# Substitutions in a nanobody modelled against an XRE family regulator

## The starting design

The starting design was a 126-residue nanobody (VHH) directed at an XRE family transcriptional regulator from Bacillota, or possibly a single domain of that protein. All structures and outcomes reported here were computed, and none was measured in an experiment.

Target sequence: MRLPLHLKWSGPREYDLDDPADRRRVYEIVLREGRSEDVRTYIDPGQLLTMWKELVLPANVRAAWRDYFVLKRGIDPEAPRGGV

Starting binder sequence: QVQLVESGGGLVQAGGSLRLSCAVSGRTSSHSTMGWFRQAPGKEREFVATINTLRDSILYADSVKGRFTISRDTAKNMVFLQMNSLKIEDTALYYCAVEFANVLGDELREENVDYWGQGTQVTVSS

Predicted structure:
Amino acid sequence: MRLPLHLKWSGPREYDLDDPADRRRVYEIVLREGRSEDVRTYIDPGQLLTMWKELVLPANVRAAWRDYFVLKRGIDPEAPRGGV
Amino acid sequence: QVQLVESGGGLVQAGGSLRLSCAVSGRTSSHSTMGWFRQAPGKEREFVATINTLRDSILYADSVKGRFTISRDTAKNMVFLQMNSLKIEDTALYYCAVEFANVLGDELREENVDYWGQGTQVTVSS
Repeated sequence: MRLPLHLKWSGPREYDLDDPADRRRVYEIVLREGRSEDVRTYIDPGQLLTMWKELVLPANVRAAWRDYFVLKRGIDPEAPRGGV
Repeated sequence: QVQLVESGGGLVQAGGSLRLSCAVSGRTSSHSTMGWFRQAPGKEREFVATINTLRDSILYADSVKGRFTISRDTAKNMVFLQMNSLKIEDTALYYCAVEFANVLGDELREENVDYWGQGTQVTVSS
């Protein structure tokens, strides 16, 4: 897929979303630079959870989405994976 | 406990100005959508203005564009509404509202509001 210019304004930026590294890069760009419509178009919250710990995001963006998962979905993506 | 407290309402002549303030306590609003609604006597509550703090996006109702300005102070957890060129039709009870963790949208829909203030009265006289 090809990102629009307002998200990636220099160089050709075609991505293969079946490649996990490309998917993480798209998510990082959209979450950092995207408008609400870009987020709704490109971000699946379920996929975001699966890659959460591998994403490099600004602290404010990361905190906002953590709050979303905790408050709206009842899931803390920063919580340690289970164990007794 | 989250609380919203409005202030700055009052009586003003048409063409005048007022500045409303809303203080949010109990939780940071640094990544929320905050805004203002108003309700005139005998009418439904209507959207006035909103600010999404994650993307710095601002929306206004058409009836207030160019006259009202929403802003916020993140460090003080406050949102403001500067109201200029006031008209008799702006007479209403003005409510502060917040939706926390609004990462997907710019608009604050009434059904999605997490907390409301008590309201502050604005009365515009001729």

Residues are numbered sequentially along each chain, without an antibody numbering scheme.

The binder sat on a largely helical surface. In CDR3, A101, V103 and L104 covered the target's A64, W65, D67 and Y68, while E99 and D114 formed salt bridges with target K72. Hydrogen bonds joined the backbones of binder F100 and L104 to target K72 and R40, respectively, and binder D106 to target S36. In CDR1, R27 lay against target L71, and H31 met target A63, A64 and D67. In CDR2, L54 rested on target V61 and A64, and R55 on target R35.

Each design was built from the running best and compared with it.

## S29F

S29F, in CDR1, was predicted to be tolerated. The serine had made no consistent contact with the target, whereas the phenylalanine reached target L71. An aromatic ring suits a leucine surface, but this contact brought no clear gain, and the starting design remained the running best.

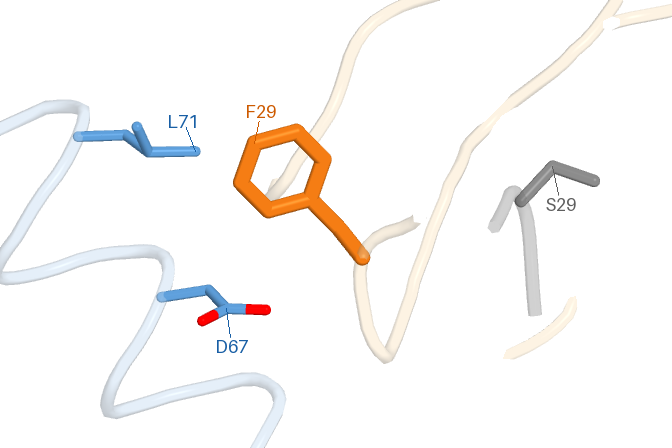
S29F near target D67 and L71, with the earlier binder overlaid on the new pose, the old side chain in gray, the new one in orange and target residues in blue. Dashes in these pictures mark polar contacts in a single prediction; the discussion ignores those that don't recur across predictions.

## L54V

The calculation disfavored L54V, in CDR2. Leucine had rested on target V61 and A64, and valine kept neither contact. Elsewhere, binder S29 gained a hydrogen bond to target D67 and binder D106 a salt bridge to target R40, while the L104 backbone lost its bond to R40. Valine is one carbon shorter and was probably unable to reach this nonpolar patch. Leucine was retained.

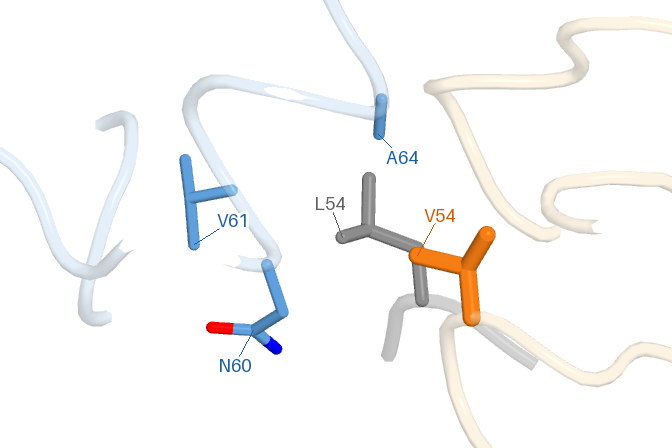
L54V beside target N60, V61 and A64.

## G105S

G105S, in CDR3, was predicted to be advantageous and became the running best. Glycine and serine both only grazed target S36 and R40, so the contacts did not explain the gain. Serine allows fewer backbone conformations than glycine and may have steadied the loop.

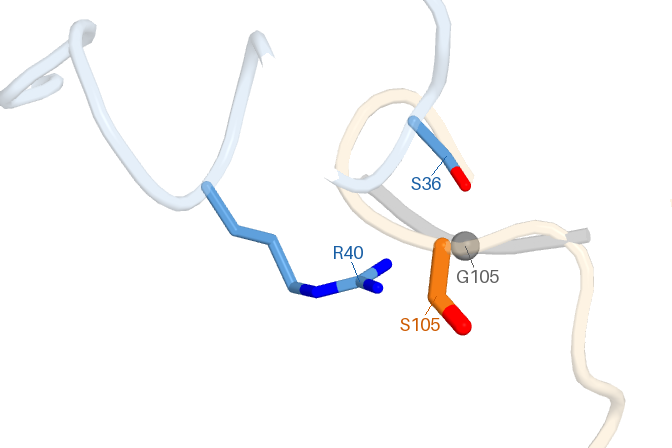
G105S next to target S36 and R40.

## D114V

D114V, near the end of CDR3, was expected to reduce affinity sharply and was not kept. The aspartate had formed a salt bridge with target K72, and with valine the binder could no longer be placed reliably. Either the missing negative charge or the added branched, nonpolar group could have been responsible.

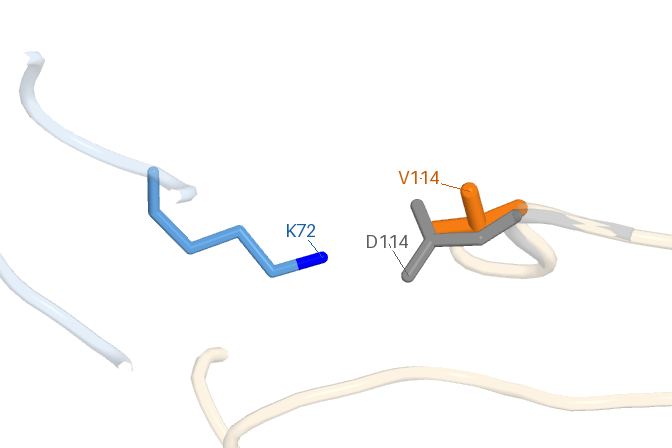
D114V near target K72, with the variant overlaid on the earlier design's pose.

## D114G

At the same position, D114G was predicted to be severely damaging, and the binding arrangement was again uncertain. Glycine adds no bulk, so crowding could not account for both results. The simplest inference was that the carboxylate mattered, most likely as a partner for target K72. D114 stayed in place.

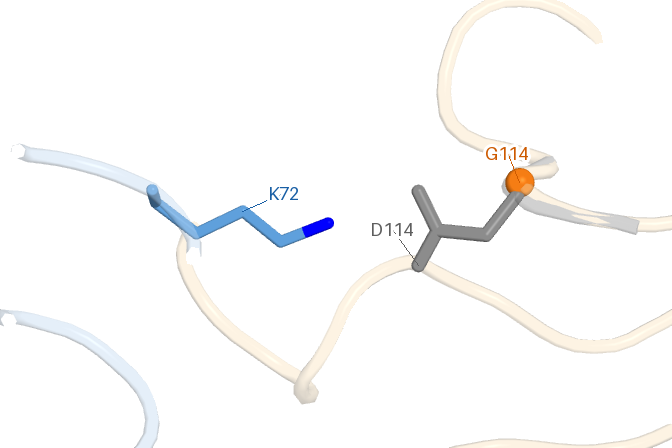
D114G and target K72, with the variant superimposed on the earlier design's pose.

## R55T

R55T, in CDR2, was disfavored by the calculation and set aside. In the running best, the arginine lay along target R35, a loop residue, and the neighboring S36. Threonine made no lasting contact. Binder S29 and S30 gained hydrogen bonds to target D67, while binder H31 lost touch with target A63. Since the arginine had lain against another arginine, its value probably came from reach and contact surface more than from charge.

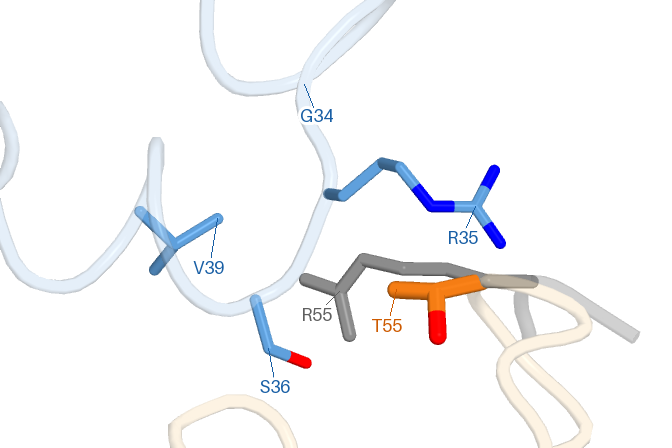
R55T beside target G34, R35, S36 and V39.

## R55E, L104N, S105I and D106W

Combining R55E in CDR2 with L104N, S105I and D106W in CDR3 was predicted to be highly damaging. The binder adopted a different pose. Neither E55 nor W106 engaged the target consistently, so the contacts of R55 with target R35 and S36, and of D106 with S36, were gone. L104 had covered target W65 and Y68, but N104 only brushed target R32 and E33, while I105 settled against target R35.

A polar asparagine is a poor replacement for leucine on an aromatic surface, although the loss could not be assigned to any one substitution. None was carried forward.

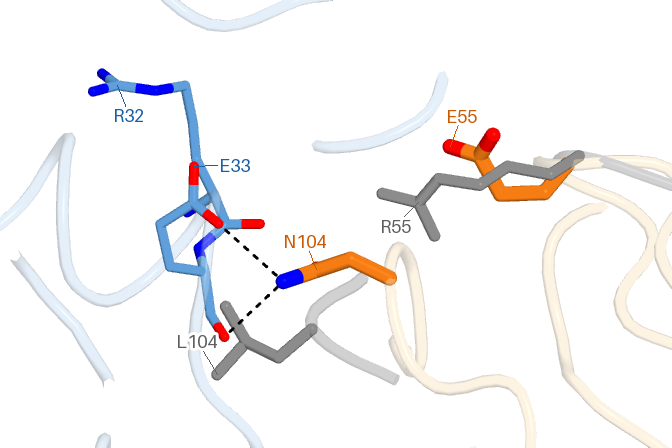
L104N and R55E with target R32 and E33, the earlier binder overlaid on the new pose.

## D106E

The conservative CDR3 substitution D106E was expected to reduce affinity. Glutamate preserved both the charge and the hydrogen bond to target S36. However, binder R55 lost contact with S36 and binder H31 with target A63, while binder S30 gained hydrogen bonds to target D67. The longer side chain may have kept its bond at the cost of shifting the binder. Aspartate was retained.

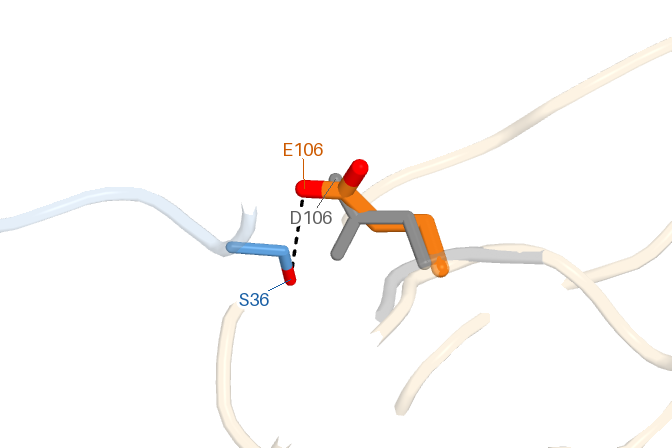
D106E next to target S36.

## A101P

The calculation neither favored nor disfavored A101P, in CDR3. Alanine had touched target D67 and Y68, and the proline ring extended this coverage to target L71 and K72. Binder F100 also reached L71, but binder E99 lost its salt bridge with K72. The added nonpolar contact and the lost ion pair may have offset each other. The running best was unchanged.

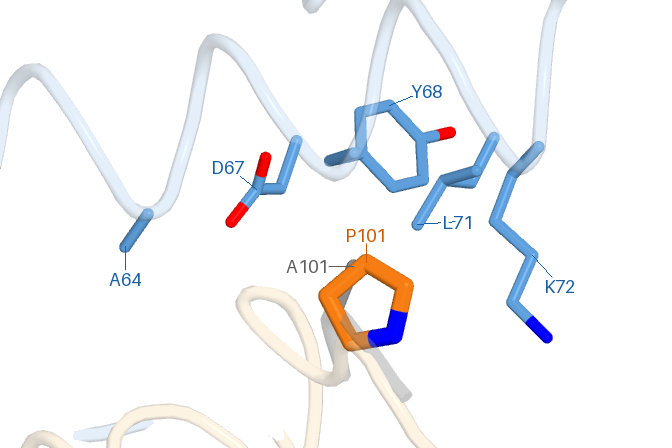
A101P among target A64, D67, Y68, L71 and K72.

## L104F

L104F, in CDR3, was favored by the calculation and became the running best. Phenylalanine kept the leucine's contacts with target W65 and Y68 and its backbone hydrogen bond to target R40. It also lay against V39, R40 and P45 of the target, although binder H31 lost contact with target A63. The larger ring probably filled this mostly hydrophobic pocket more completely, with the tryptophan and tyrosine providing aromatic partners.

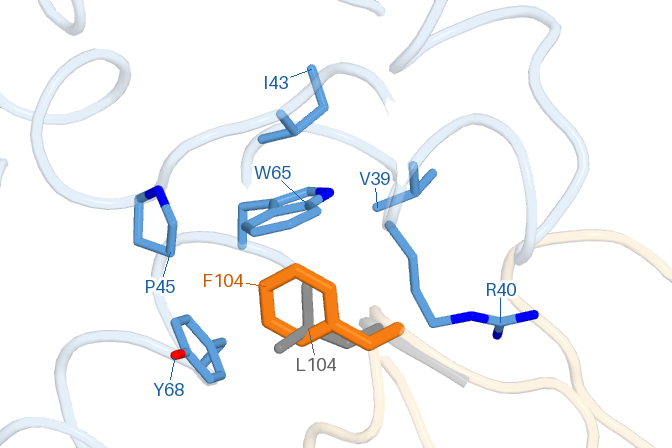
L104F among target V39, R40, I43, P45, W65 and Y68.

## F100P

F100P, in CDR3, was predicted to be tolerated. Phenylalanine had engaged the target through a backbone hydrogen bond to K72, and proline exchanged this for nonpolar contact with target L71. Neither the aromatic ring nor that bond appeared essential. With no clear gain, the substitution was not adopted.

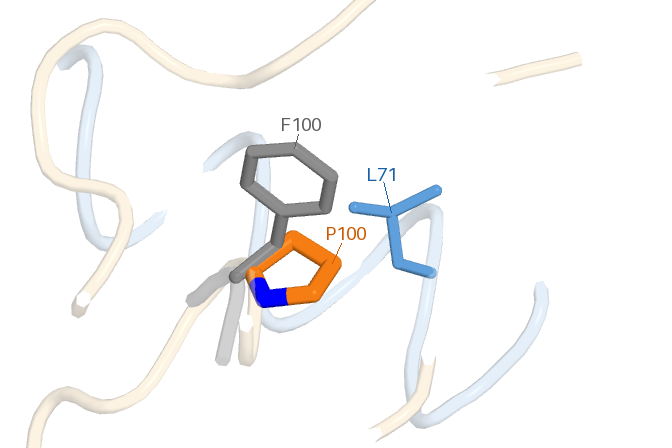
F100P beside target L71.

## S29T

In CDR1, S29T was expected to leave affinity about the same. In the running best, S29 now formed a hydrogen bond with target D67, and threonine lost it despite also carrying a hydroxyl group. Binder H31 gained a hydrogen bond to D67 and contact with target A63 and D67, which may have compensated. Serine remained for the next design.

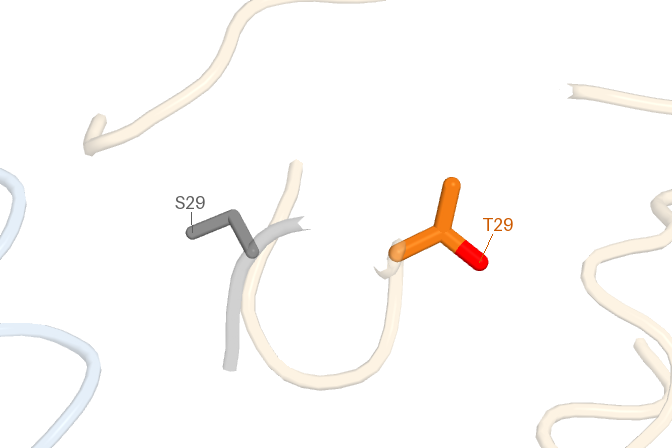
S29T with the earlier binder overlaid on the new pose and no target residue close enough to be drawn.

## S29F, L54F, R55Y and V103L

Together, S29F, L54F, R55Y and V103L were predicted to be advantageous, and this design became the running best. In CDR1, F29 gave up the serine's hydrogen bond to target D67 and lay across D67 and L71. In CDR2, F54 kept the contact with target A64, and Y55 kept those with target R35 and S36. In CDR3, L103 stayed on target A64 and W65 but lost the valine's contact with Y68.

Larger nonpolar surfaces may have covered much the same site more closely, and tyrosine can lie against an arginine without charge repulsion. No single substitution could be credited, and S29F alone had been neutral in the starting design.

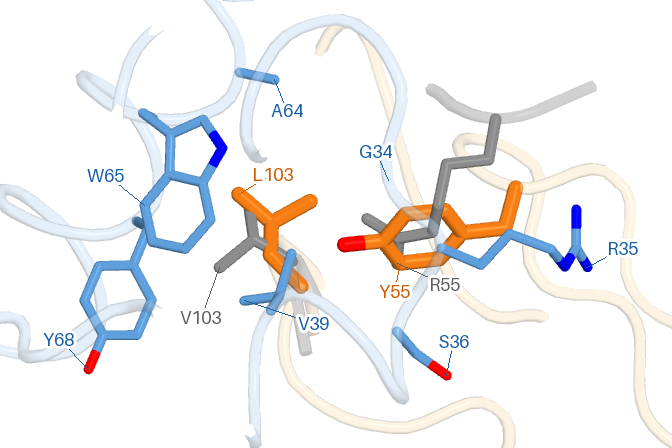
V103L and R55Y with target G34, R35, S36, V39, A64, W65 and Y68.

## F29Y, S30H, E99D and D106L

The calculation strongly disfavored the combination of F29Y and S30H in CDR1 with E99D and D106L in CDR3. No dependable pose emerged, so only the former contacts could be examined. F29Y added a hydroxyl to the ring that had covered target D67 and L71, and S30H enlarged a residue that had skimmed target A64 and D67. E99D shortened a salt-bridge partner of target K72, and D106L removed the group that had bonded to target S36. Any of these might have contributed, and all were discarded.

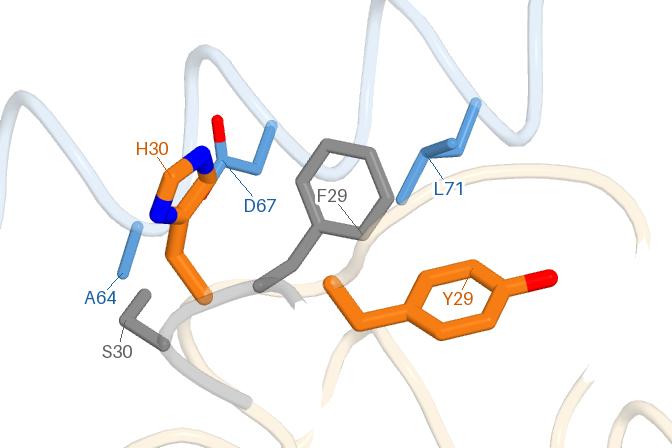
S30H and F29Y near target A64, D67 and L71.

## F100L

F100L, in CDR3, was predicted to be tolerated but did not replace the running best. Leucine preserved the backbone hydrogen bond to target K72 and added contact with target L71, while binder F29 and A101 lost contact with target D67. As with proline, the result suggested that position 100 was permissive.

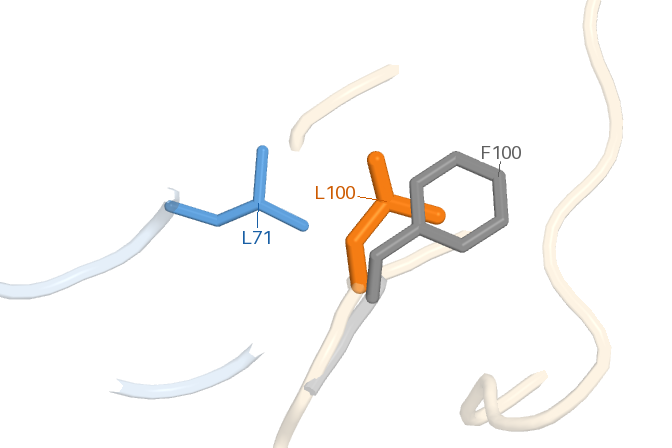
F100L next to target L71.

## S30P, H31Y, Y55L and L103W

A large reduction in affinity was expected when S30P, H31Y, Y55L and L103W were made together. The binder's placement became uncertain, and the running best stood. Proline may have constrained CDR1 where S30 had grazed target A64 and D67, and leucine removed the CDR2 ring that had covered target R35 and S36. Tyrosine and tryptophan added bulk where H31 had met target A64 and L103 had met target A64 and W65. Crowding against that helix was plausible, but the effects could not be separated.

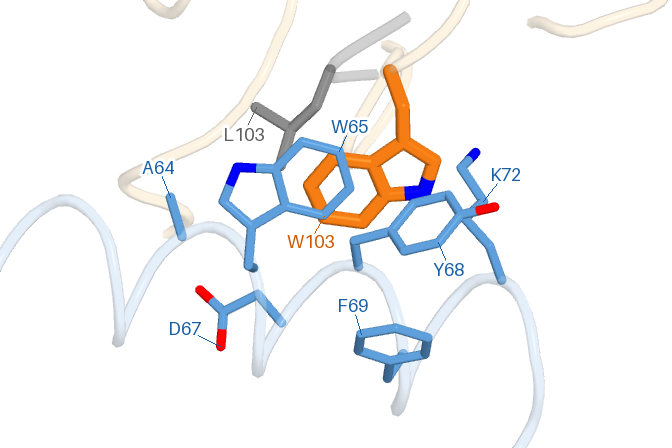
L103W near target A64, W65, D67, Y68, F69 and K72, with the variant overlaid on the earlier design's pose.

## S57L

S57L, in CDR2, was predicted to be damaging and was not kept. Neither serine nor leucine contacted the target consistently, so the interface offered no explanation. Leucine may have disturbed the loop or exposed nonpolar surface with no partner to cover it.

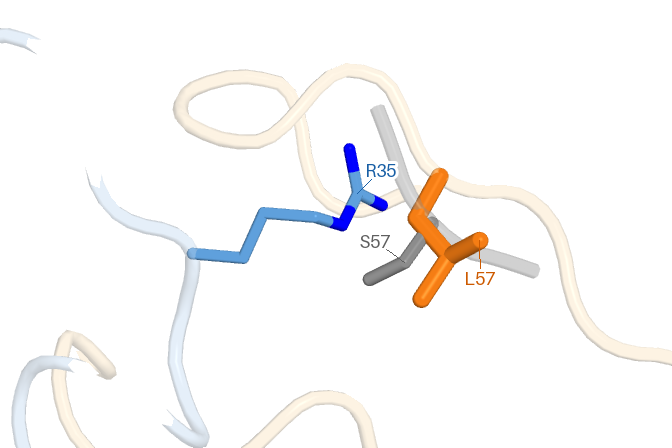
S57L with target R35.

## The final design

The best design overall carried S29F, L54F, R55Y, V103L, L104F and G105S. The calculation strongly favored it over the starting design, and its interface was predicted with confidence.

Final binder sequence: QVQLVESGGGLVQAGGSLRLSCAVSGRTFSHSTMGWFRQAPGKEREFVATINTFYDSILYADSVKGRFTISRDTAKNMVFLQMNSLKIEDTALYYCAVEFANLFSDELREENVDYWGQGTQVTVSS

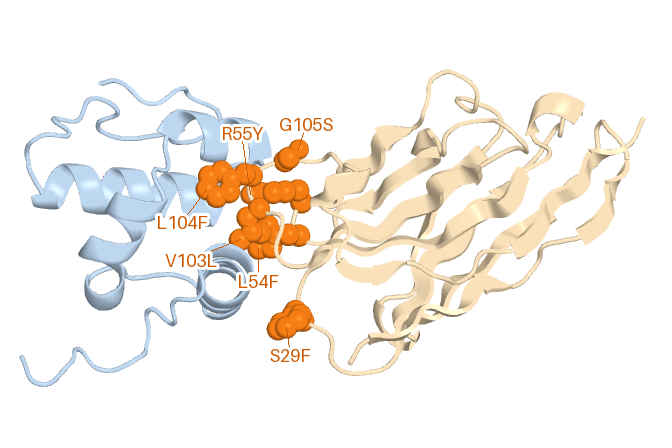
The whole final complex, with the target in pale blue, the binder in pale orange and side chains that differ from the start as orange spheres.

## What the predictions favor against this target

The predictions favored a hydrophobic CDR3 core with polar contacts on either side. Binder position 104 did best with phenylalanine, which occupied the pocket formed by target V39, R40, P45, W65 and Y68. Beside it, an aliphatic residue at 103 covered target A64 and W65, and alanine or proline at 101 covered target D67 and Y68. Aspartate was preferred at 114, opposite target K72, and at 106, opposite target S36. Serine was favored over glycine at 105.

In CDR2, the preferred side chains were large enough to reach the target: leucine or phenylalanine at 54 for target A64, and arginine or tyrosine at 55 for target R35 and S36. The aromatic options were favored only as part of a combination. Positions 29 and 100, near target L71, accepted varied side chains.

The calculations argued most strongly against removing the acid at 114. They also disfavored shortening 54 or 55, lengthening the acid at 106 and placing leucine at 57. Combinations that replaced several established interface residues with a different chemistry or shape were strongly disfavored, whereas the favored combination enlarged nonpolar or aromatic surface and left the acidic residues intact.